# A nanobody against the endoribonuclease EndoA

The target was endoribonuclease EndoA from an unclassified Clostridium, possibly a single domain of it: MKKEKYEIGDIVFVSKYKYENGEDGNNHLFVIISNDNEYIPIEYFGMIVSSQIKKAKYKSNVKIIKNNENGLHQDSIVKCDYIYKFPSKNIVMKIGRVDIDDYLKFIEIYNKFLEKVNEKITEKINL

The starting binder was a 125-residue nanobody: QVQLQESGGGLVQAGGSLRLSCAASGRTSAIFTVGWFRQAPGKEREFVAAIRLSSGSTKYVDSVKGRFTISRDNSKNTVYLEMNSLKPEDTAVYYCGASIQVSGGLRSESFYNYWGQGTQVTVSS

Predicted starting complex, target first:
Amino acid sequence: MKKEKYEIGDIVFVSKYKYENGEDGNNHLFVIISNDNEYIPIEYFGMIVSSQIKKAKYKSNVKIIKNNENGLHQDSIVKCDYIYKFPSKNIVMKIGRVDIDDYLKFIEIYNKFLEKVNEKITEKINL
Amino acid sequence: QVQLQESGGGLVQAGGSLRLSCAASGRTSAIFTVGWFRQAPGKEREFVAAIRLSSGSTKYVDSVKGRFTISRDNSKNTVYLEMNSLKPEDTAVYYCGASIQVSGGLRSESFYNYWGQGTQVTVSS
Repeated sequence: MKKEKYEIGDIVFVSKYKYENGEDGNNHLFVIISNDNEYIPIEYFGMIVSSQIKKAKYKSNVKIIKNNENGLHQDSIVKCDYIYKFPSKNIVMKIGRVDIDDYLKFIEIYNKFLEKVNEKITEKINL
Repeated sequence: QVQLQESGGGLVQAGGSLRLSCAASGRTSAIFTVGWFRQAPGKEREFVAAIRLSSGSTKYVDSVKGRFTISRDNSKNTVYLEMNSLKPEDTAVYYCGASIQVSGGLRSESFYNYWGQGTQVTVSS
């Protein structure tokens, strides 16, 4: 069976993953943002895609409009404040990909989140 | 999107020093990692050093450890490579690359999504 390689910005359907709290999650869309850097990756990292569009009001969430390139059935949000890890074997299929401008926005938001965490840690250490 | 420009290359005698700069513009808030690579004539491009911008964590190829220092100034969107105790074998075109990928894997060219045009470093004996 031929193994596929997914690229950053791909939207994939994942059958099994873990939530932040360690509970099992099933059947969700993710935007690929990285992999394990093997020639044929066995693990990928992604940001979860949610249909809860009203949550776009939160600063860490980005609204994306469905289109033919991204393959979404409805307008959605991407939660940019947490990175999920899942094995490549749990990726069922690619449904599309986000455009580069959206991808860069996800990453910019995640970077700002990391900066804030680092600042708070530094303040505690210096006091 | 993201643009990178190297500067600071030139001709220097063995044992001398140079500081290379990699200035980023455009969507710079999306960059996680900046790396320096070099390519000598007739050779493949090789990893030199990298820095993760959020933490300041660094990696070096063994042949430059103790001689080269990679650093960042996030307020200027610039990464530096300070090269001391230069040797003729350091002669190469030096390239900076920027990665928009979160995870490690800093030593591979394919990890980097944007590249500068390169700056020549020549070390005379």

The site centred on a helical face of the target running from I100 to N118, alongside strand residues I33 to N35 and loop residues I8, N37 and I83. The binder's CDR1 lay along the helix, CDR2 reached its far end, and CDR3 bridged helix and strand. Numbering is sequential along each chain, with no antibody scheme.

All structures and changes in binding were predicted by computation, and none was confirmed by measurement. Each variant was built on the running best, initially the starting binder.

## CDR1 and its neighbouring loops

The first variant was R27K/F32R. Binder R27 formed salt bridges with target D101 and E108, hydrogen-bonded to the D101 backbone and touched L104, while binder F32 rested against target I107, Y110, N111 and L114. In the prediction, the pair seemed to hurt binding, and no reliable pose emerged. Lysine lacks arginine's broad hydrogen-bonding head, and F32R brought charge to a largely hydrophobic patch, so either could have been responsible.

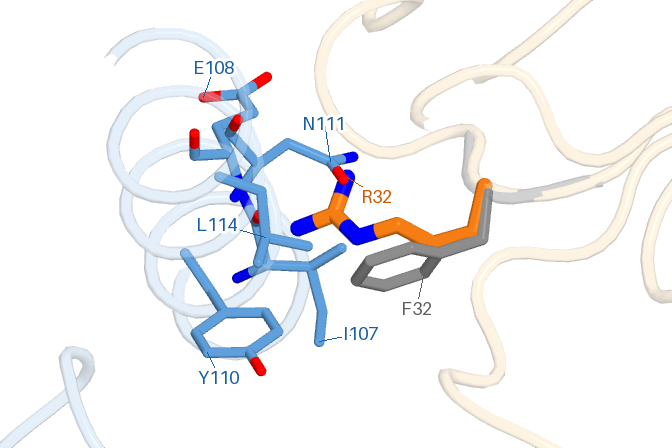
F32R, laid onto the earlier design's pose, near target I107, Y110, N111 and L114, with the old side chain gray, the new one orange and target residues blue. In every panel, a dashed line is a polar contact in that particular model; some don't hold up in repeat predictions, and the text doesn't count them.

Q101G removed a CDR3 side chain that touched target I8. With it came looser predicted binding and an uncertain placement. Glycine may have cost both that contact and some loop stiffness.

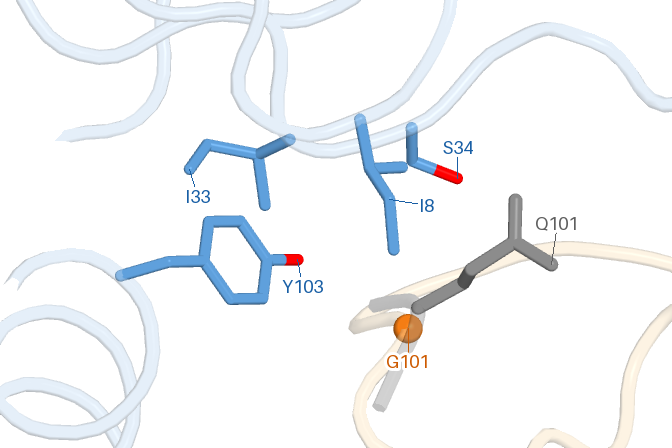
Q101G near target I8, I33, S34 and Y103.

R27H changed only the arginine that linked target D101 and E108. Against the running best, its predicted binding was judged worse, and its pose was unresolved. Histidine is shorter and mostly neutral, so it probably could not engage both acids.

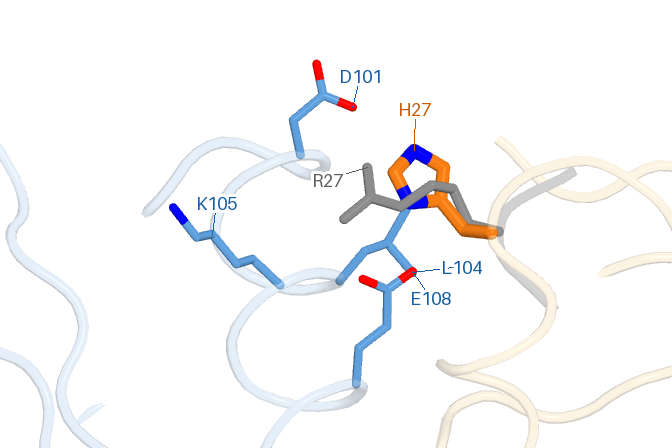
R27H near target D101, L104, K105 and E108.

R27W/S103L replaced the same arginine and a CDR3 serine that hydrogen-bonded to target S34. The computed verdict was an impaired binder, with no dependable pose. Both mutations traded polar bonding for hydrophobic bulk, and their effects could not be separated.

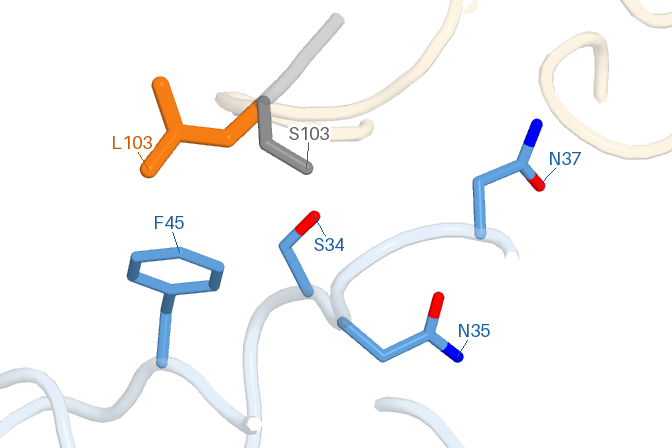
S103L near target S34, N35, N37 and F45.

In S29L/A30S, the original serine touched target E108 and bonded through its backbone to N111, while the alanine sat against target L104 and I107. These mutations appeared to weaken modelled binding and left the docking unclear. Leucine beside an acid, or a hydroxyl against hydrophobic residues, may have been a poor match.

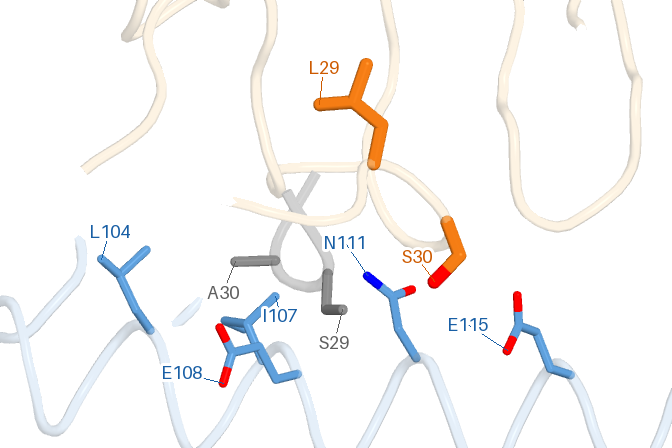
S29L/A30S, laid onto the earlier design's pose, near target L104, I107, E108 and N111.

S54I/Q101G altered a CDR2 serine whose backbone bonded to target N118, and again removed the glutamine beside target I8. Looser binding was predicted, without a settled pose. Since Q101G had lost ground alone, this said little about S54I.

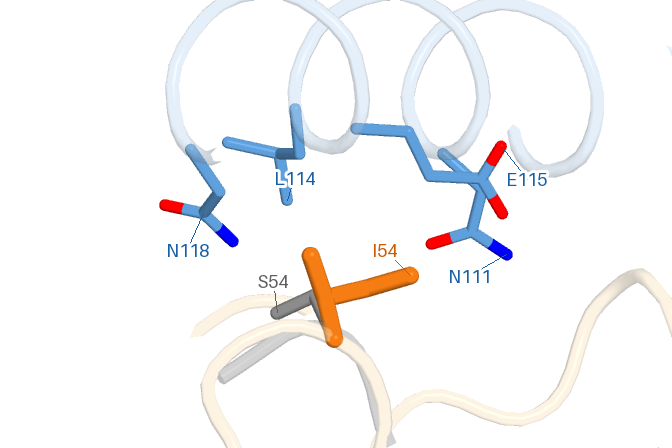
S54I near target N111, L114, E115 and N118.

## CDR3 between the helix and the strand

I100E changed a binder isoleucine that nestled against target I8, Y103 and L104 and made a backbone hydrogen bond to that tyrosine. Its computed binding was worse than that of the running best, and it could not be placed reliably. Burying a carboxylate among these hydrophobic side chains was probably costly.

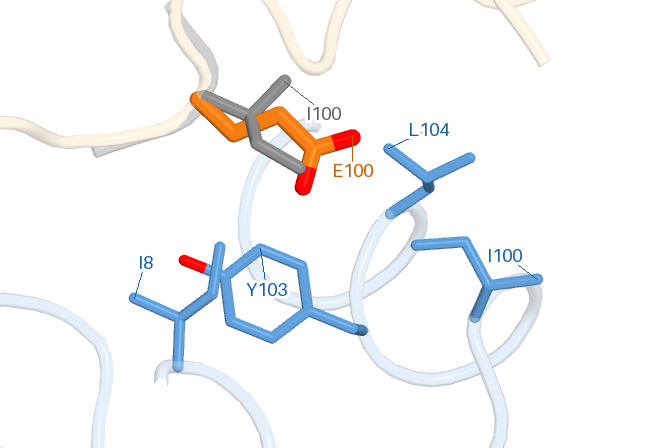
I100E, laid onto the earlier design's pose, near target I8, I100, Y103 and L104.

F111N replaced a CDR3 phenylalanine that only grazed target N37. The prediction was an improved binder, and it became the running best. The asparagine also made little contact, but binder V102 gained a backbone hydrogen bond to target S34 while binder S103 lost its bonds there. The loop may have resettled, though the direct contacts did not explain the gain.

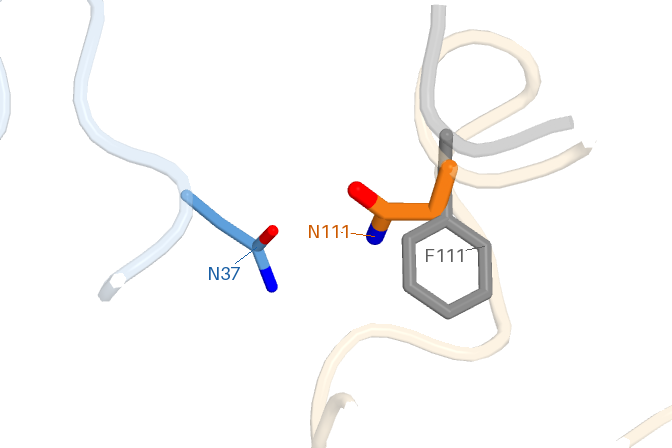
F111N near target N37.

I100L swapped the binder isoleucine against target I8, Y103 and L104 for its isomer. This seemed to hurt predicted binding badly, and no convincing pose remained. Hydrophobicity alone was apparently insufficient: leucine branches farther from the backbone, which may have spoiled the fit or the loop's shape.

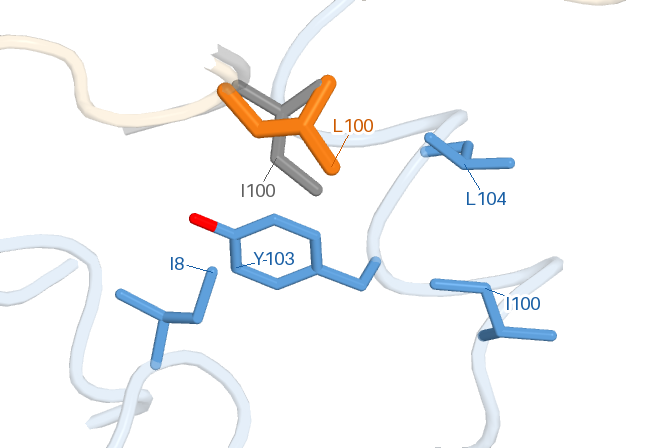
I100L near target I8, I100, Y103 and L104.

I100V/S103Y changed that isoleucine again, along with the binder serine that by now hydrogen-bonded to target N37. Much tighter binding was predicted, and both mutations were carried forward. The valine kept the contacts with target Y103 and L104, including the backbone bond, but no longer reached I8. The new tyrosine bonded to target N37 through its backbone. Elsewhere, binder Q101 gained a hydrogen bond to target S34, and binder A30 lost touch with target I107. Valine retains isoleucine's branching next to the backbone and may have let the loop seat better, but neither mutation was tested alone.

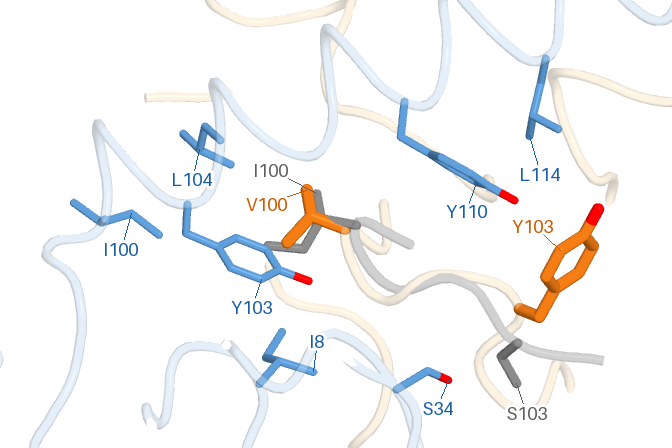
I100V/S103Y near target I8, S34, Y103, L104 and Y110.

## The hydrophobic patch around target L104

A30K lengthened the CDR1 alanine that rested on target L104. Compared with the running best, its modelled binding was far worse and its position indeterminate. A long, charged side chain probably did not fit where a methyl group met the helix.

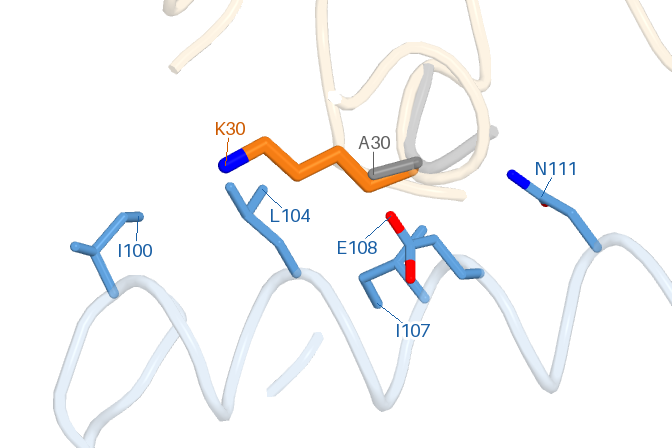
A30K, laid onto the earlier design's pose, near target I100, L104, I107 and E108.

V100S/Y103T replaced the binder valine against target Y103 and L104, and the binder tyrosine whose backbone bonded to target N37. The computed verdict was a severely impaired binder with no trustworthy pose. Serine may have given up needed hydrophobic contact, although losing the aromatic ring could also have mattered.

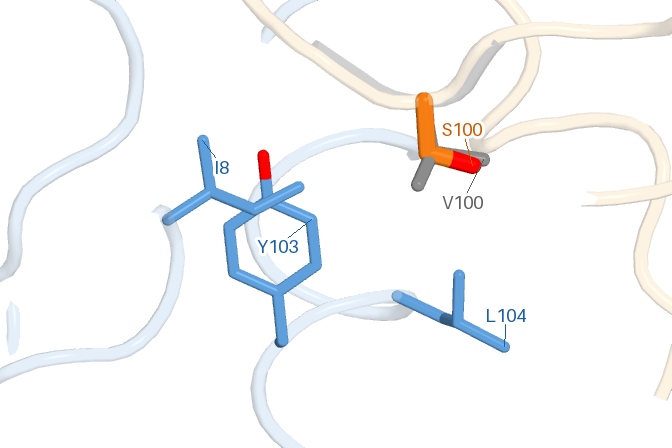
V100S, laid onto the earlier design's pose, near target I8, Y103 and L104.

## CDR2 and the rest of the interface

L53R/S54I changed two CDR2 residues. The leucine had no consistent target contact, while the serine touched target L114 and bonded through its backbone to N118. The pair seemed to help predicted binding and joined the running best. Binder R53 formed a salt bridge with target E115, and binder I54 lay against target N111, L114 and E115 in place of the N118 bond. Binder A30 regained target I107, while binder F32 lost target Y110 and binder Q101 lost its hydrogen bond to target S34. The added charge pairing and hydrophobic cover plausibly outweighed these losses, though the credit could not be divided.

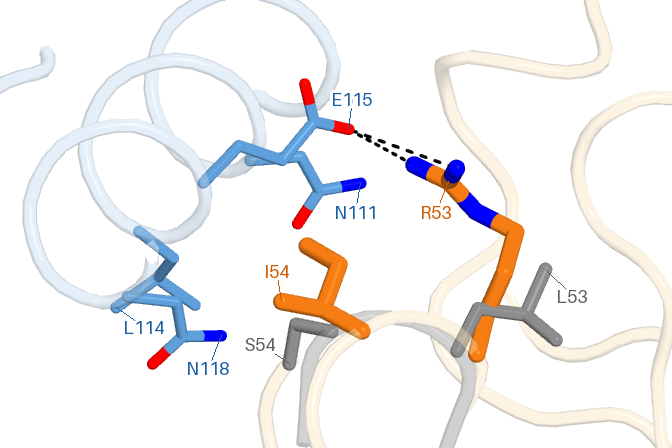
L53R/S54I near target N111, L114, E115 and N118.

Q101L/G105N altered the CDR3 glutamine touching target I8 and S34, and a glycine whose backbone bonded to target N37. Far looser binding was predicted. The leucine kept only I8, and the asparagine touched N37 without that bond. Binder Y103 gained contact with target S34 and F45, but binder V102 lost its backbone pairing with target I33. Binder Q1 and A30 also lost target I100 and I107, respectively. The new packing probably could not repay the lost backbone bonds.

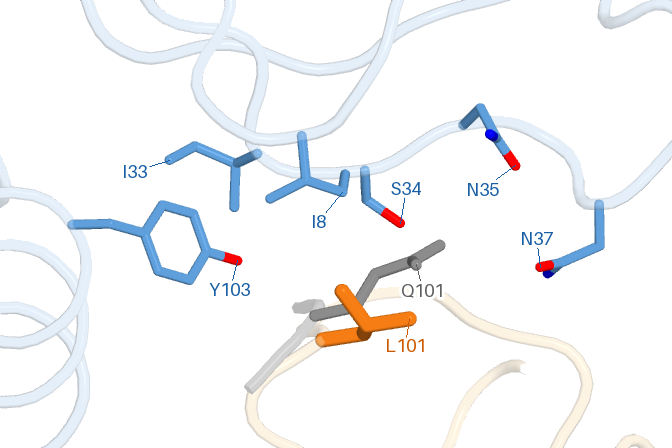
Q101L near target I8, I33, S34 and N37.

A30R/R53Y replaced the binder alanine against target L104 and I107, and the binder arginine paired with target E115. Its computed binding fell far below that of the running best, with no clear docking. Crowding at position 30, loss of the salt bridge, or both could explain this.

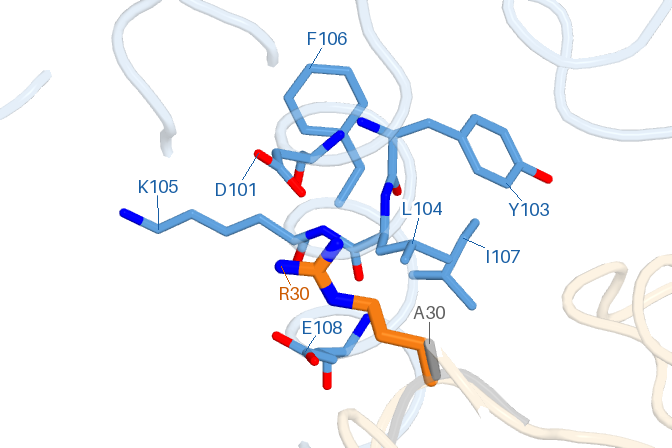
A30R, laid onto the earlier design's pose, near target D101, L104, I107 and E108.

I54R/Q101N changed the binder isoleucine against target N111, L114 and E115, and shortened the glutamine beside target I8 and S34. The prediction was a greatly impaired binder whose pose stayed uncertain. Arginine may have covered L114 poorly despite the nearby acid, and asparagine may have lacked reach.

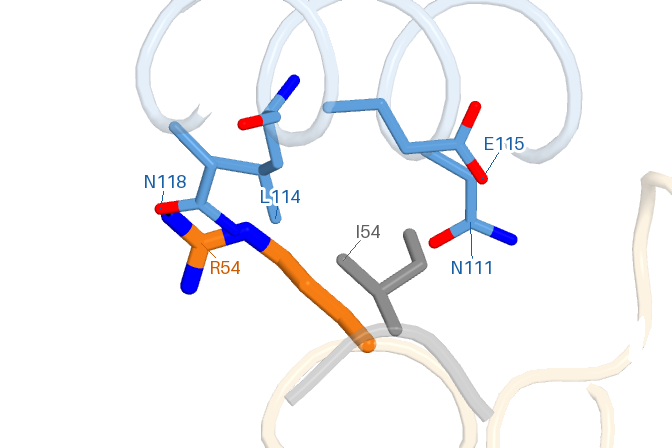
I54R near target N111, L114, E115 and N118.

R27G/A30T removed the binder arginine spanning target D101 and E108, and enlarged the alanine against target L104 and I107. This appeared to weaken modelled binding sharply, leaving no credible pose. Losing the salt bridges was a likely cause, and threonine may have added crowding.

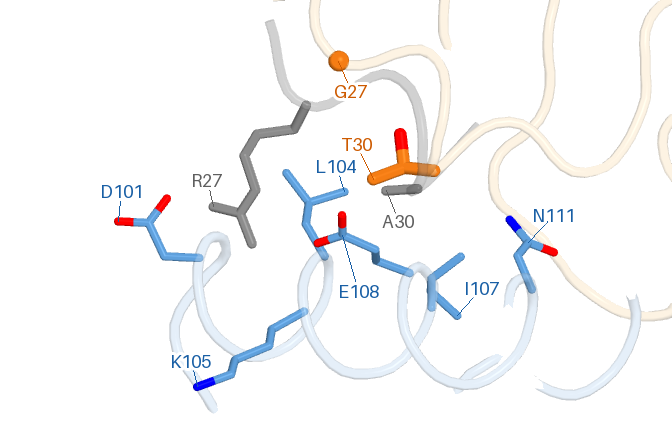
R27G/A30T near target D101, L104, I107 and E108.

## What the target wants from a binder

The overall best carried L53R/S54I/I100V/S103Y/F111N and was predicted to bind far better than the start, with a confidently modelled interface.

Its sequence was: QVQLQESGGGLVQAGGSLRLSCAASGRTSAIFTVGWFRQAPGKEREFVAAIRRISGSTKYVDSVKGRFTISRDNSKNTVYLEMNSLKPEDTAVYYCGASVQVYGGLRSESNYNYWGQGTQVTVSS

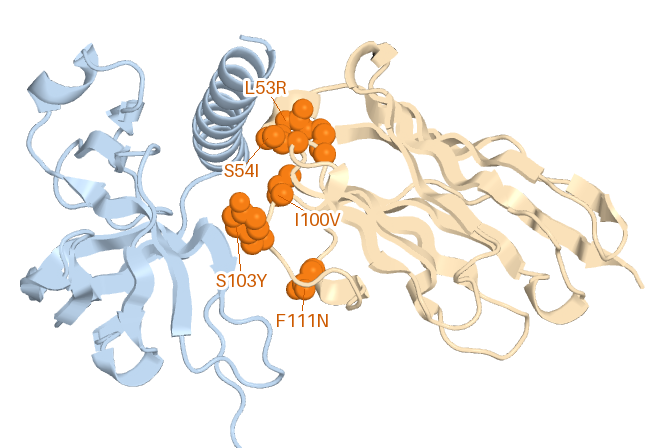
The whole final complex, with the target pale blue, the binder pale orange and the side chains that differ from the start as orange spheres.

Along the helix, the predictions favored a hydrophobic centre flanked by positive charges. Binder R27 paired with target D101 and E108, and binder R53 with target E115. Between them, a small A30 fitted against target L104 and I107, binder F32 and I54 covered target L114, and the backbone of binder S29 and I31 bonded to target N111.

In CDR3, they favored a β-branched hydrophobic residue at position 100, best seen as valine together with tyrosine at 103. They also favored glutamine at 101 and asparagine over phenylalanine at 111. Binder V102 touched target I33, I83 and Y110, and backbone bonds from binder V102, Y103 and G105 held target I33, S34 and N37.

The clearest things to avoid, from single mutations, were histidine at binder position 27, lysine at 30, glutamate or leucine at 100, and glycine at 101. Every variant that replaced binder R27, A30 or Q101 was predicted to bind worse, although most carried a second mutation.